Interviewer: The target is a stress-response A/B barrel domain-containing protein from Pseudomonadota: MIRHIVLFTAREKQHRQTILEGLSLLKNIPDCLHLEIGVNTRHDPVSEITPDFVVYGEFESDEQLAAFKLHDLYQRSIDIVRPLRDKRIAADFDSPTDPTDIALEEH

The starting design is this nanobody: EVKLVESGGGLVQPGGSLRLSCAASGFRFSKAYLAWYRQTPGKQRDLVADILFTGYTTYGDSVKGRFTISRDNTKNTVYLQMNSLKPEDTAVYYCTAVWENPGNPKYATQSWGQGTQVTVSS

Structure prediction before any mutation:
Amino acid sequence: MIRHIVLFTAREKQHRQTILEGLSLLKNIPDCLHLEIGVNTRHDPVSEITPDFVVYGEFESDEQLAAFKLHDLYQRSIDIVRPLRDKRIAADFDSPTDPTDIALEEH
Amino acid sequence: EVKLVESGGGLVQPGGSLRLSCAASGFRFSKAYLAWYRQTPGKQRDLVADILFTGYTTYGDSVKGRFTISRDNTKNTVYLQMNSLKPEDTAVYYCTAVWENPGNPKYATQSWGQGTQVTVSS
Repeated sequence: MIRHIVLFTAREKQHRQTILEGLSLLKNIPDCLHLEIGVNTRHDPVSEITPDFVVYGEFESDEQLAAFKLHDLYQRSIDIVRPLRDKRIAADFDSPTDPTDIALEEH
Repeated sequence: EVKLVESGGGLVQPGGSLRLSCAASGFRFSKAYLAWYRQTPGKQRDLVADILFTGYTTYGDSVKGRFTISRDNTKNTVYLQMNSLKPEDTAVYYCTAVWENPGNPKYATQSWGQGTQVTVSS
């Protein structure tokens, strides 16, 4: 199973509602095991970046994740969000997996 | 039942104007994402314009400055004003909505209209 995590910051406060609506389009895309849009309501005082939103997805394979990203609503979400967001930070990892079994030869 | 019904298509000469309408029912229109797509035979549907419930709009590059999307939440209707029409605008135009069931906000549904033909020909 692939765990897909994407964090977003808004460029300006007034963009947050529109970004949230744009991200919410992803909930109609069937090519996933699970998808959730989170609103960050907590502040970690040691964090250098405080994201506004989290996209959390679970995918059975790289093929399913690729299909998710090819969906028209994925592209609509990007087109709405990209001009209004500041930062996008993403990570994908295999789970369950012992991380010590993963070769760190590439970046 | 969810329904999206397009109207206002037809035959028009280059440089002309048309206004498409899409009447919606069966879902909470005021909270829906709404869009117009178009399709020519043998090709995939292309985004023409969309409008979010916050009023934010986006347009396909080929229609910017010529087409305007709008919504009227009191009439549950989304519009596409098409000005300065060109032969390459000839297509079937589809209305679509992405909406959420109030009892299950984790999921969204996308519904499509049947389409209306727009033909721009001299």

How does it sit?

Designer: Every structure and binding outcome here comes from computation, not experiment. Numbering is sequential along each chain, with no antibody scheme.

The binder lies against a mostly helical surface. Its CDR1 residue Y33 rests on target L25, while CDR2 spans target Q17, T18, E21, R76, I80 and L84. CDR3 covers target L25, K27, N28 and L73 and reaches H34 on a strand.

Interviewer: Does K106N+Y107R improve binding?

Designer: Yes, an improvement is predicted, and it becomes the working design. In CDR3, position 106 trades a hydrogen bond to target H34 for contact with E36. Binder Y107 only grazes target K27, whereas arginine hydrogen-bonds to the backbone of K27 and I29. Elsewhere, framework Y37 gains a hydrogen bond to target D72, and binder Q110 leaves target L73. Arginine suits exposed backbone carbonyls, but neither change can take sole credit.

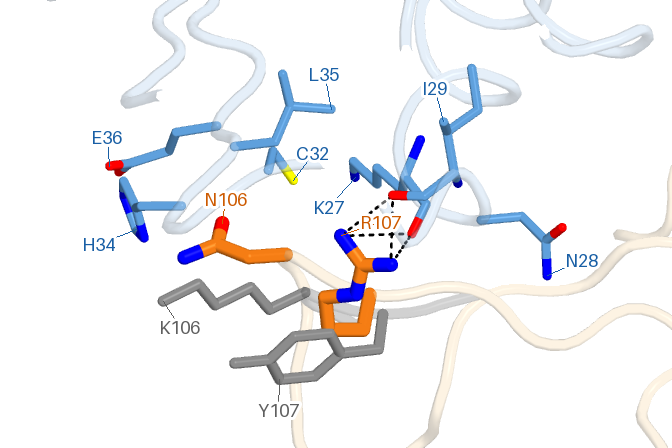
K106N+Y107R near target K27, I29, H34 and E36, with old side chains gray, new ones orange and target residues blue. Throughout, dashed lines are the polar contacts of just the one model drawn; the description keeps to bonds found in a majority of the models.

Interviewer: If R107N were made, would the binder lose grip?

Designer: Yes, its predicted grip would loosen greatly. Asparagine only brushes target K27, and the bonds to the K27 and I29 backbone disappear. It can donate hydrogen bonds too, so what it probably lacks is arginine's reach.

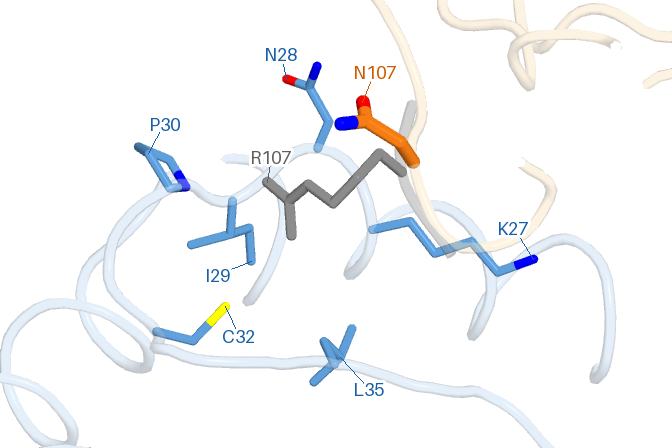
R107N beside target K27, N28 and I29.

Interviewer: Would Y33D tighten or loosen the grip?

Designer: Loosen it sharply, the prediction says. Tyrosine lies against target L25, and a short, charged aspartate is probably a poor partner for that leucine. The variant has no reliable placement, so its contacts are unknown.

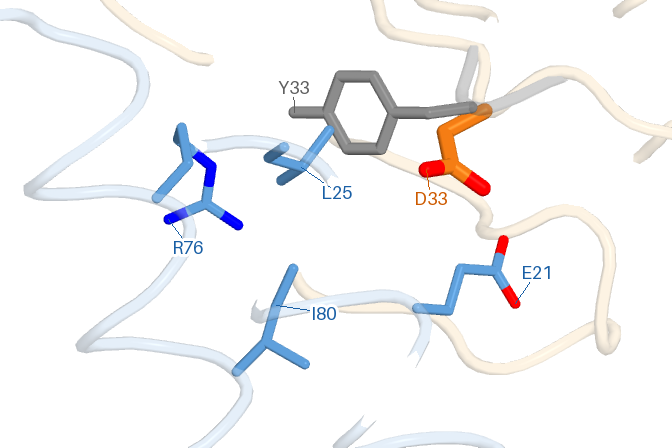
Y33D laid onto the earlier design's pose, near target L25 and R76.

Interviewer: Is Y33W+R107D an improvement?

Designer: No, a large predicted regression. Tryptophan keeps target L25 and adds L73 and R76, but aspartate at 107 makes no lasting contact. Backbone bonds from binder T54 to target E21 and binder A108 to target K27 also go. Losing the arginine could be enough to explain this, given R107N, so tryptophan's own effect stays open.

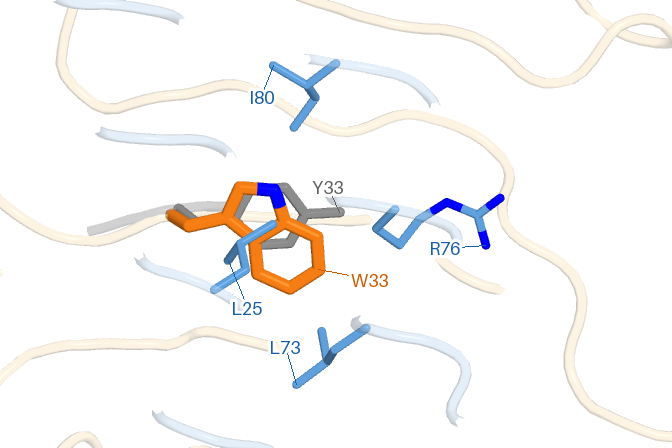
Y33W among target L25, L73, R76 and I80.

Interviewer: Would the binder lose grip with L52N?

Designer: Yes, its modelled grip would be far looser, with no dependable pose. In CDR2, L52 nestles against target E21 and I80. Asparagine is similar in size but polar, which suggests that this spot needs a hydrophobic side chain.

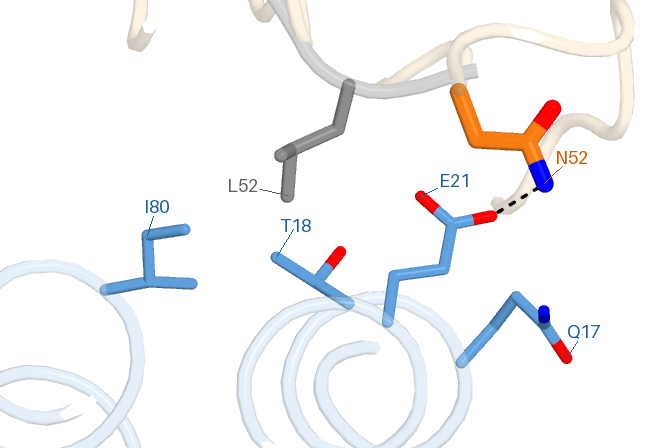
L52N near target E21 and I80.

Interviewer: Tighter or looser with Y33D+F53P?

Designer: Much looser, as computed. Here binder D33 touches target L25 and forms a salt bridge with R76. Proline at CDR2 position 53 stays against target E21 but loses the backbone hydrogen bond to it. Y33D already fares badly alone, so the salt bridge seems a poor substitute for the ring.

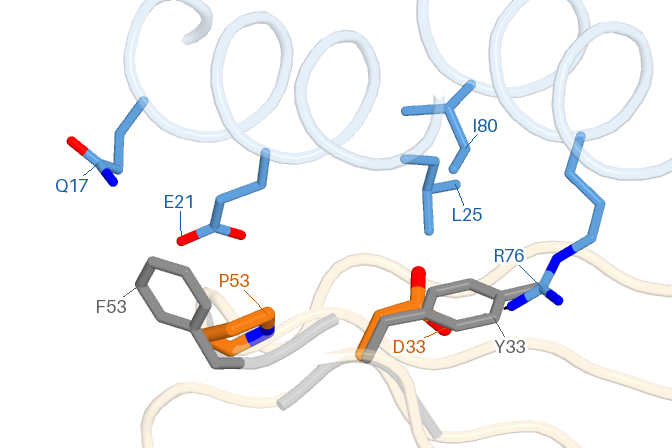
Y33D+F53P with target E21, L25 and R76.

Interviewer: Does Y56R improve binding?

Designer: No, a steep regression is predicted. This CDR2 tyrosine lies across target T18, I80 and L84, while arginine keeps only L84. Framework Y37 also loses target D72. A broad ring probably covers this largely hydrophobic patch better than a flexible, charged chain.

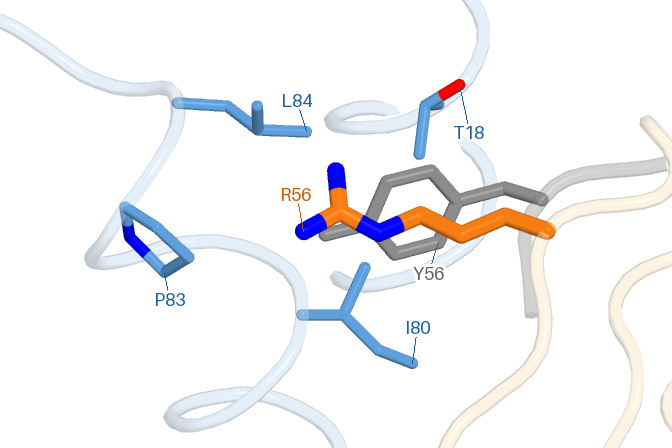
Y56R beside target T18, I80 and L84.

Interviewer: If F53P+N106D were made, would it lose grip?

Designer: Yes, a great deal of its predicted grip. In the working design, F53 meets target E21 and N106 meets target E36, but the variant cannot be placed with confidence. Aspartate beside that E36 could bring charge repulsion, though this round doesn't separate the changes.

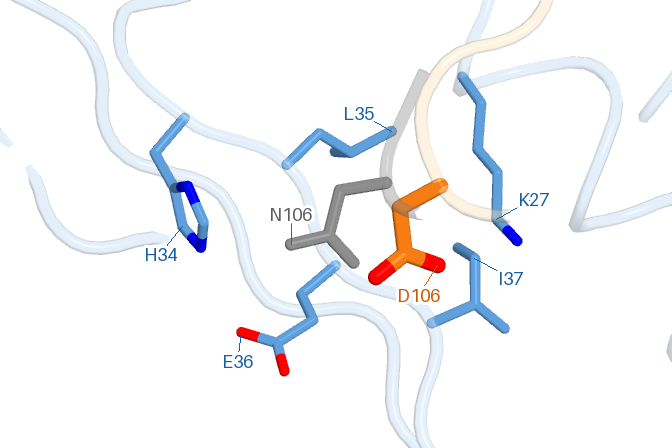
N106D laid onto the earlier design's pose, near target K27, H34 and E36.

Interviewer: Would Y33E tighten the hold or loosen it?

Designer: Loosen it severely in the prediction, leaving no trustworthy pose. Glutamate reaches farther than aspartate, yet it too replaces the ring against target L25 with a charge. Extra length apparently doesn't repair that mismatch.

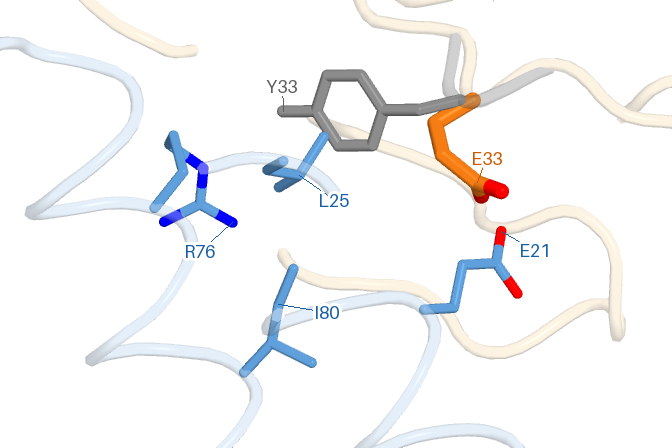
Y33E laid onto the earlier design's pose, near target L25 and R76.

Interviewer: Does D50W represent an improvement?

Designer: No, a predicted regression. In CDR2, D50 forms a salt bridge with target R76. Tryptophan instead presses against target L25, L73 and R76, while binder V98 loses its contact with L73. The added bulk seems not to repay the lost charge pairing.

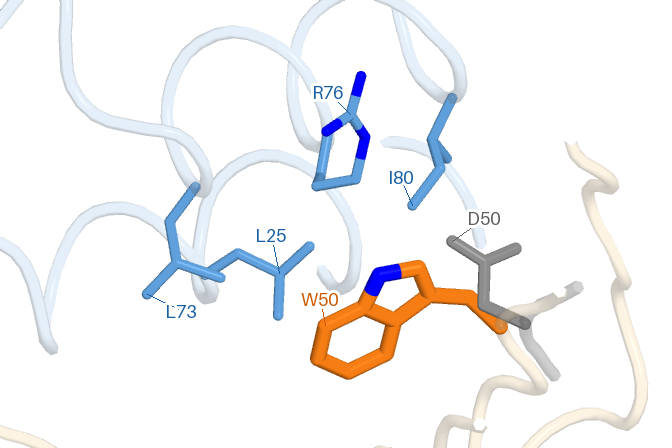
D50W among target L25, L73 and R76.

Interviewer: Would D50W+Y56S cost the binder grip?

Designer: Yes, the computed grip would be far weaker, and the pose is uncertain. The pair removes both the charge facing target R76 and the ring over T18, I80 and L84. It fares worse than D50W alone, suggesting that little serine cannot cover that patch.

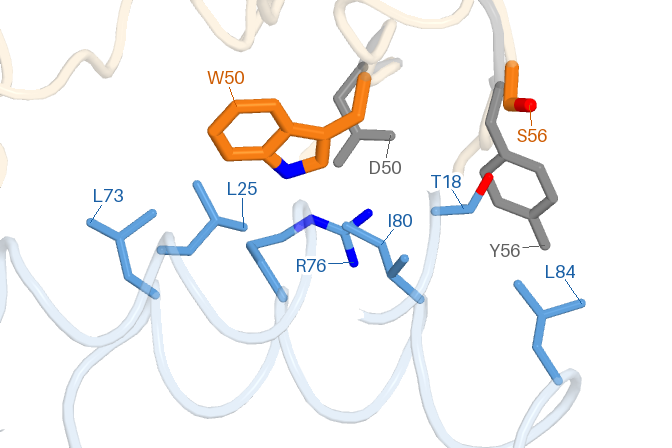
D50W+Y56S laid onto the earlier design's pose, near target T18, R76, I80 and L84.

Interviewer: Which way does Y33H+T109S move the grip?

Designer: Toward a much looser predicted hold, with no clear placement. Binder Y33 rests on target L25, while T109 in CDR3 only skims target N28. The smaller, more polar histidine ring is the likelier cause, but neither change is isolated.

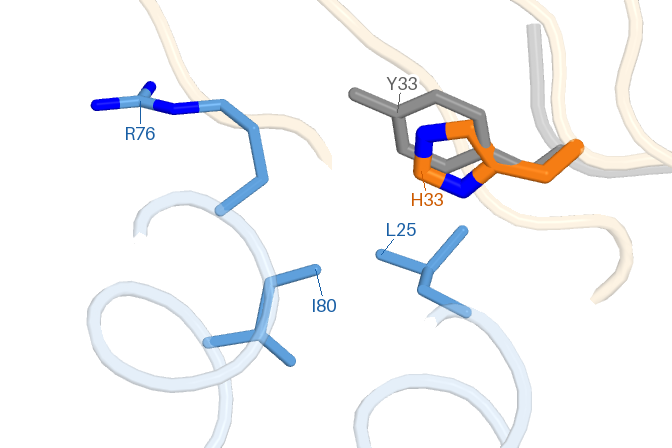
Y33H near target L25, R76 and I80.

Interviewer: Does T109L improve binding?

Designer: Yes, predicted binding improves, and T109L joins K106N+Y107R in the working design. Leucine, like threonine, hardly meets target N28, and framework Y37 loses its hold on target D72. The contacts don't explain this gain.

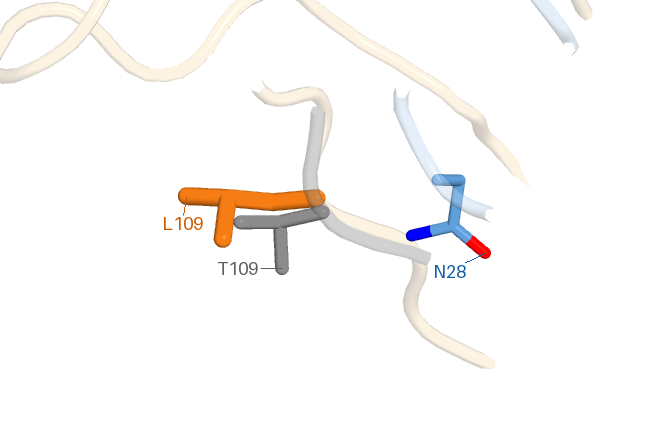
T109L beside target N28.

Interviewer: If V98G were made, would the grip slip?

Designer: Yes, it is expected to loosen greatly. In CDR3, V98 sits against target L25 and L73, and glycine has no side chain to do that. Binder Y33 and T54 also lose hydrogen bonds to target R76 and T18, respectively. The valine probably fills a hydrophobic gap and helps seat the other loops.

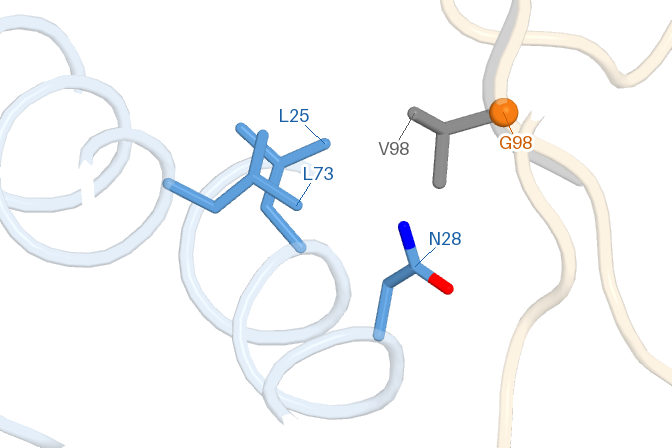
V98G near target L25, N28 and L73.

Interviewer: Would D50G+Y56E tighten or loosen it?

Designer: Loosen it by a wide margin, as modelled. Glycine gives up the salt bridge to target R76, which also loses its hydrogen bonds with binder Y33 and T58. Glutamate at 56 keeps target T18 but leaves I80 and L84. Polar and hydrophobic contacts vanish together, so the cost can't be divided.

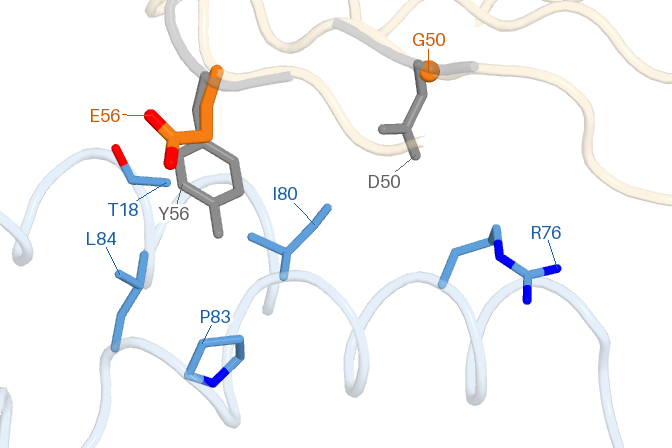
D50G+Y56E with target T18, R76, I80 and L84.

Interviewer: Is T54S an improvement?

Designer: No, predicted binding is about the same, so threonine stays. In CDR2, T54 touches target Q17, hydrogen-bonds to T18 and makes a backbone hydrogen bond with E21. Serine keeps that last bond and exchanges the others for a further bond to target E21. Both residues offer a small hydroxyl side chain, which may make the trade even.

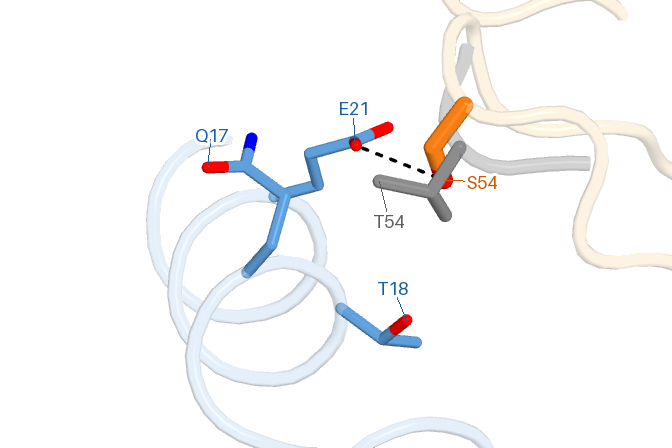
T54S beside target Q17, T18 and E21.

Interviewer: Would the binder lose grip with L109H?

Designer: Yes, its predicted grip would loosen. Histidine and leucine both just graze target N28, so the contacts offer no explanation. Leucine outranks both histidine and threonine, which may reflect a preference for a nonpolar side chain here.

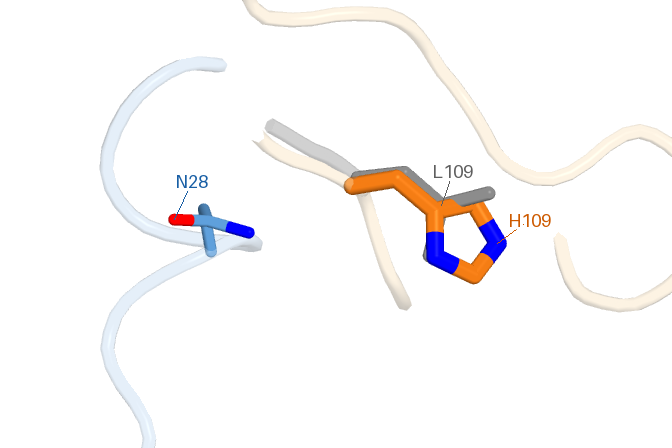
L109H beside target N28.

Interviewer: Would F53P alone tighten or loosen the grip?

Designer: Tighten it, the prediction says, and it enters the working design. Proline stays against target E21 while giving up Q17 and the backbone bond to E21. Binder T54 gains a hydrogen bond to target E21 and framework Y37 regains target D72, though binder Y33 loses its bond to target R76. Proline restricts the backbone and may hold CDR2 in a useful shape. The earlier losses with F53P therefore point toward its partners, Y33D and N106D, although those variants also lack L109.

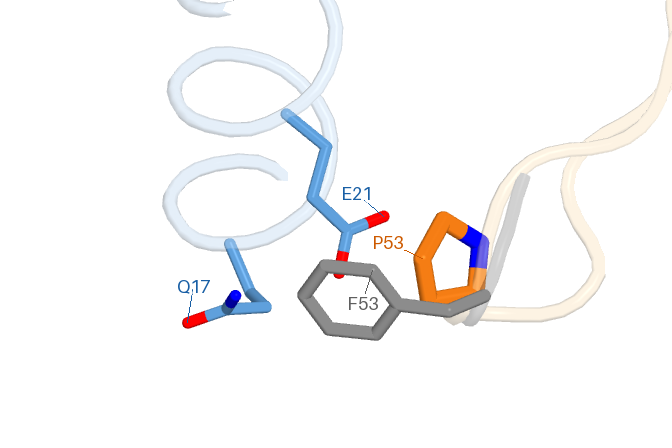
F53P near target Q17 and E21.

Interviewer: Does T54N improve binding?

Designer: No, it is a large predicted regression, with no reliable pose. Binder T54 now fits against target Q17 and E21 and hydrogen-bonds to T18 and E21. Since serine is tolerated in an earlier round, asparagine's larger amide may not fit where a hydroxyl does.

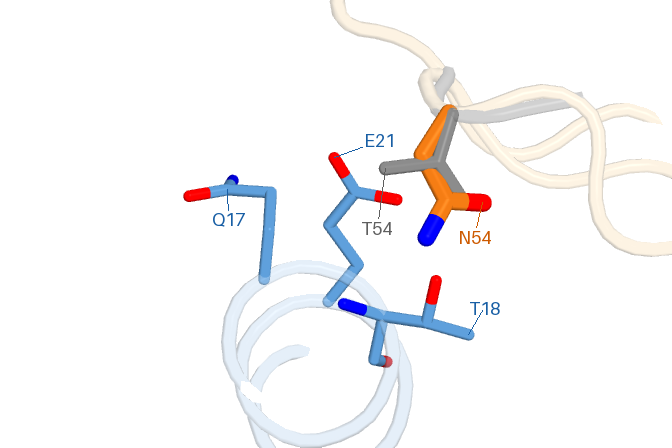
T54N laid onto the earlier design's pose, near target Q17, T18 and E21.

Interviewer: Which design ranks best overall?

Designer: The one carrying F53P+K106N+Y107R+T109L. Its predicted binding is far better than the start's, and its interface is modelled with confidence.

Its sequence is: EVKLVESGGGLVQPGGSLRLSCAASGFRFSKAYLAWYRQTPGKQRDLVADILPTGYTTYGDSVKGRFTISRDNTKNTVYLQMNSLKPEDTAVYYCTAVWENPGNPNRALQSWGQGTQVTVSS

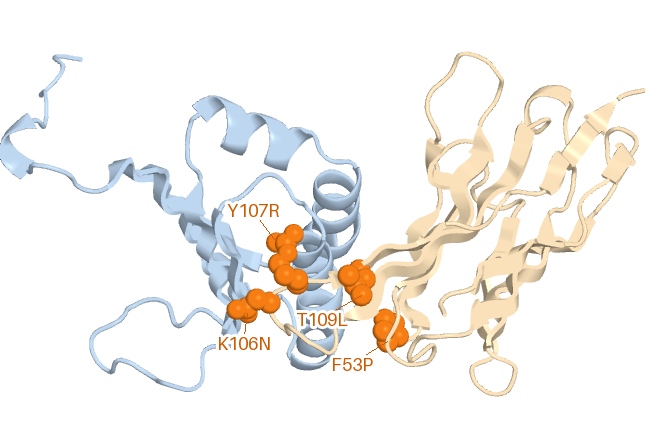
The final complex, with the target pale blue, the binder pale orange and side chains that differ from the start as orange spheres.

Interviewer: What does this target want from a binder?

Designer: The predictions favor hydrophobic cover for its helices: binder Y33 on target L25, V98 on target L25 and L73, L52 on target I80, and the Y56 ring across target I80 and L84. Around those, they favor well-matched polar groups: acidic D50 facing target R76, a small hydroxyl residue at 54 beside target E21, and a long arginine at 107 reaching the target backbone at K27 and I29. They also prefer proline at binder position 53 and leucine at 109, for less certain reasons.

In the binder, they argue against acids at 33, a polar replacement at 52, losing the ring at 56, glycine at 98, asparagine at 54 or 107, and probably an acid at 106. Nor do they favor trading the salt bridge at 50 for bulk, even when the larger side chain touches more of the target.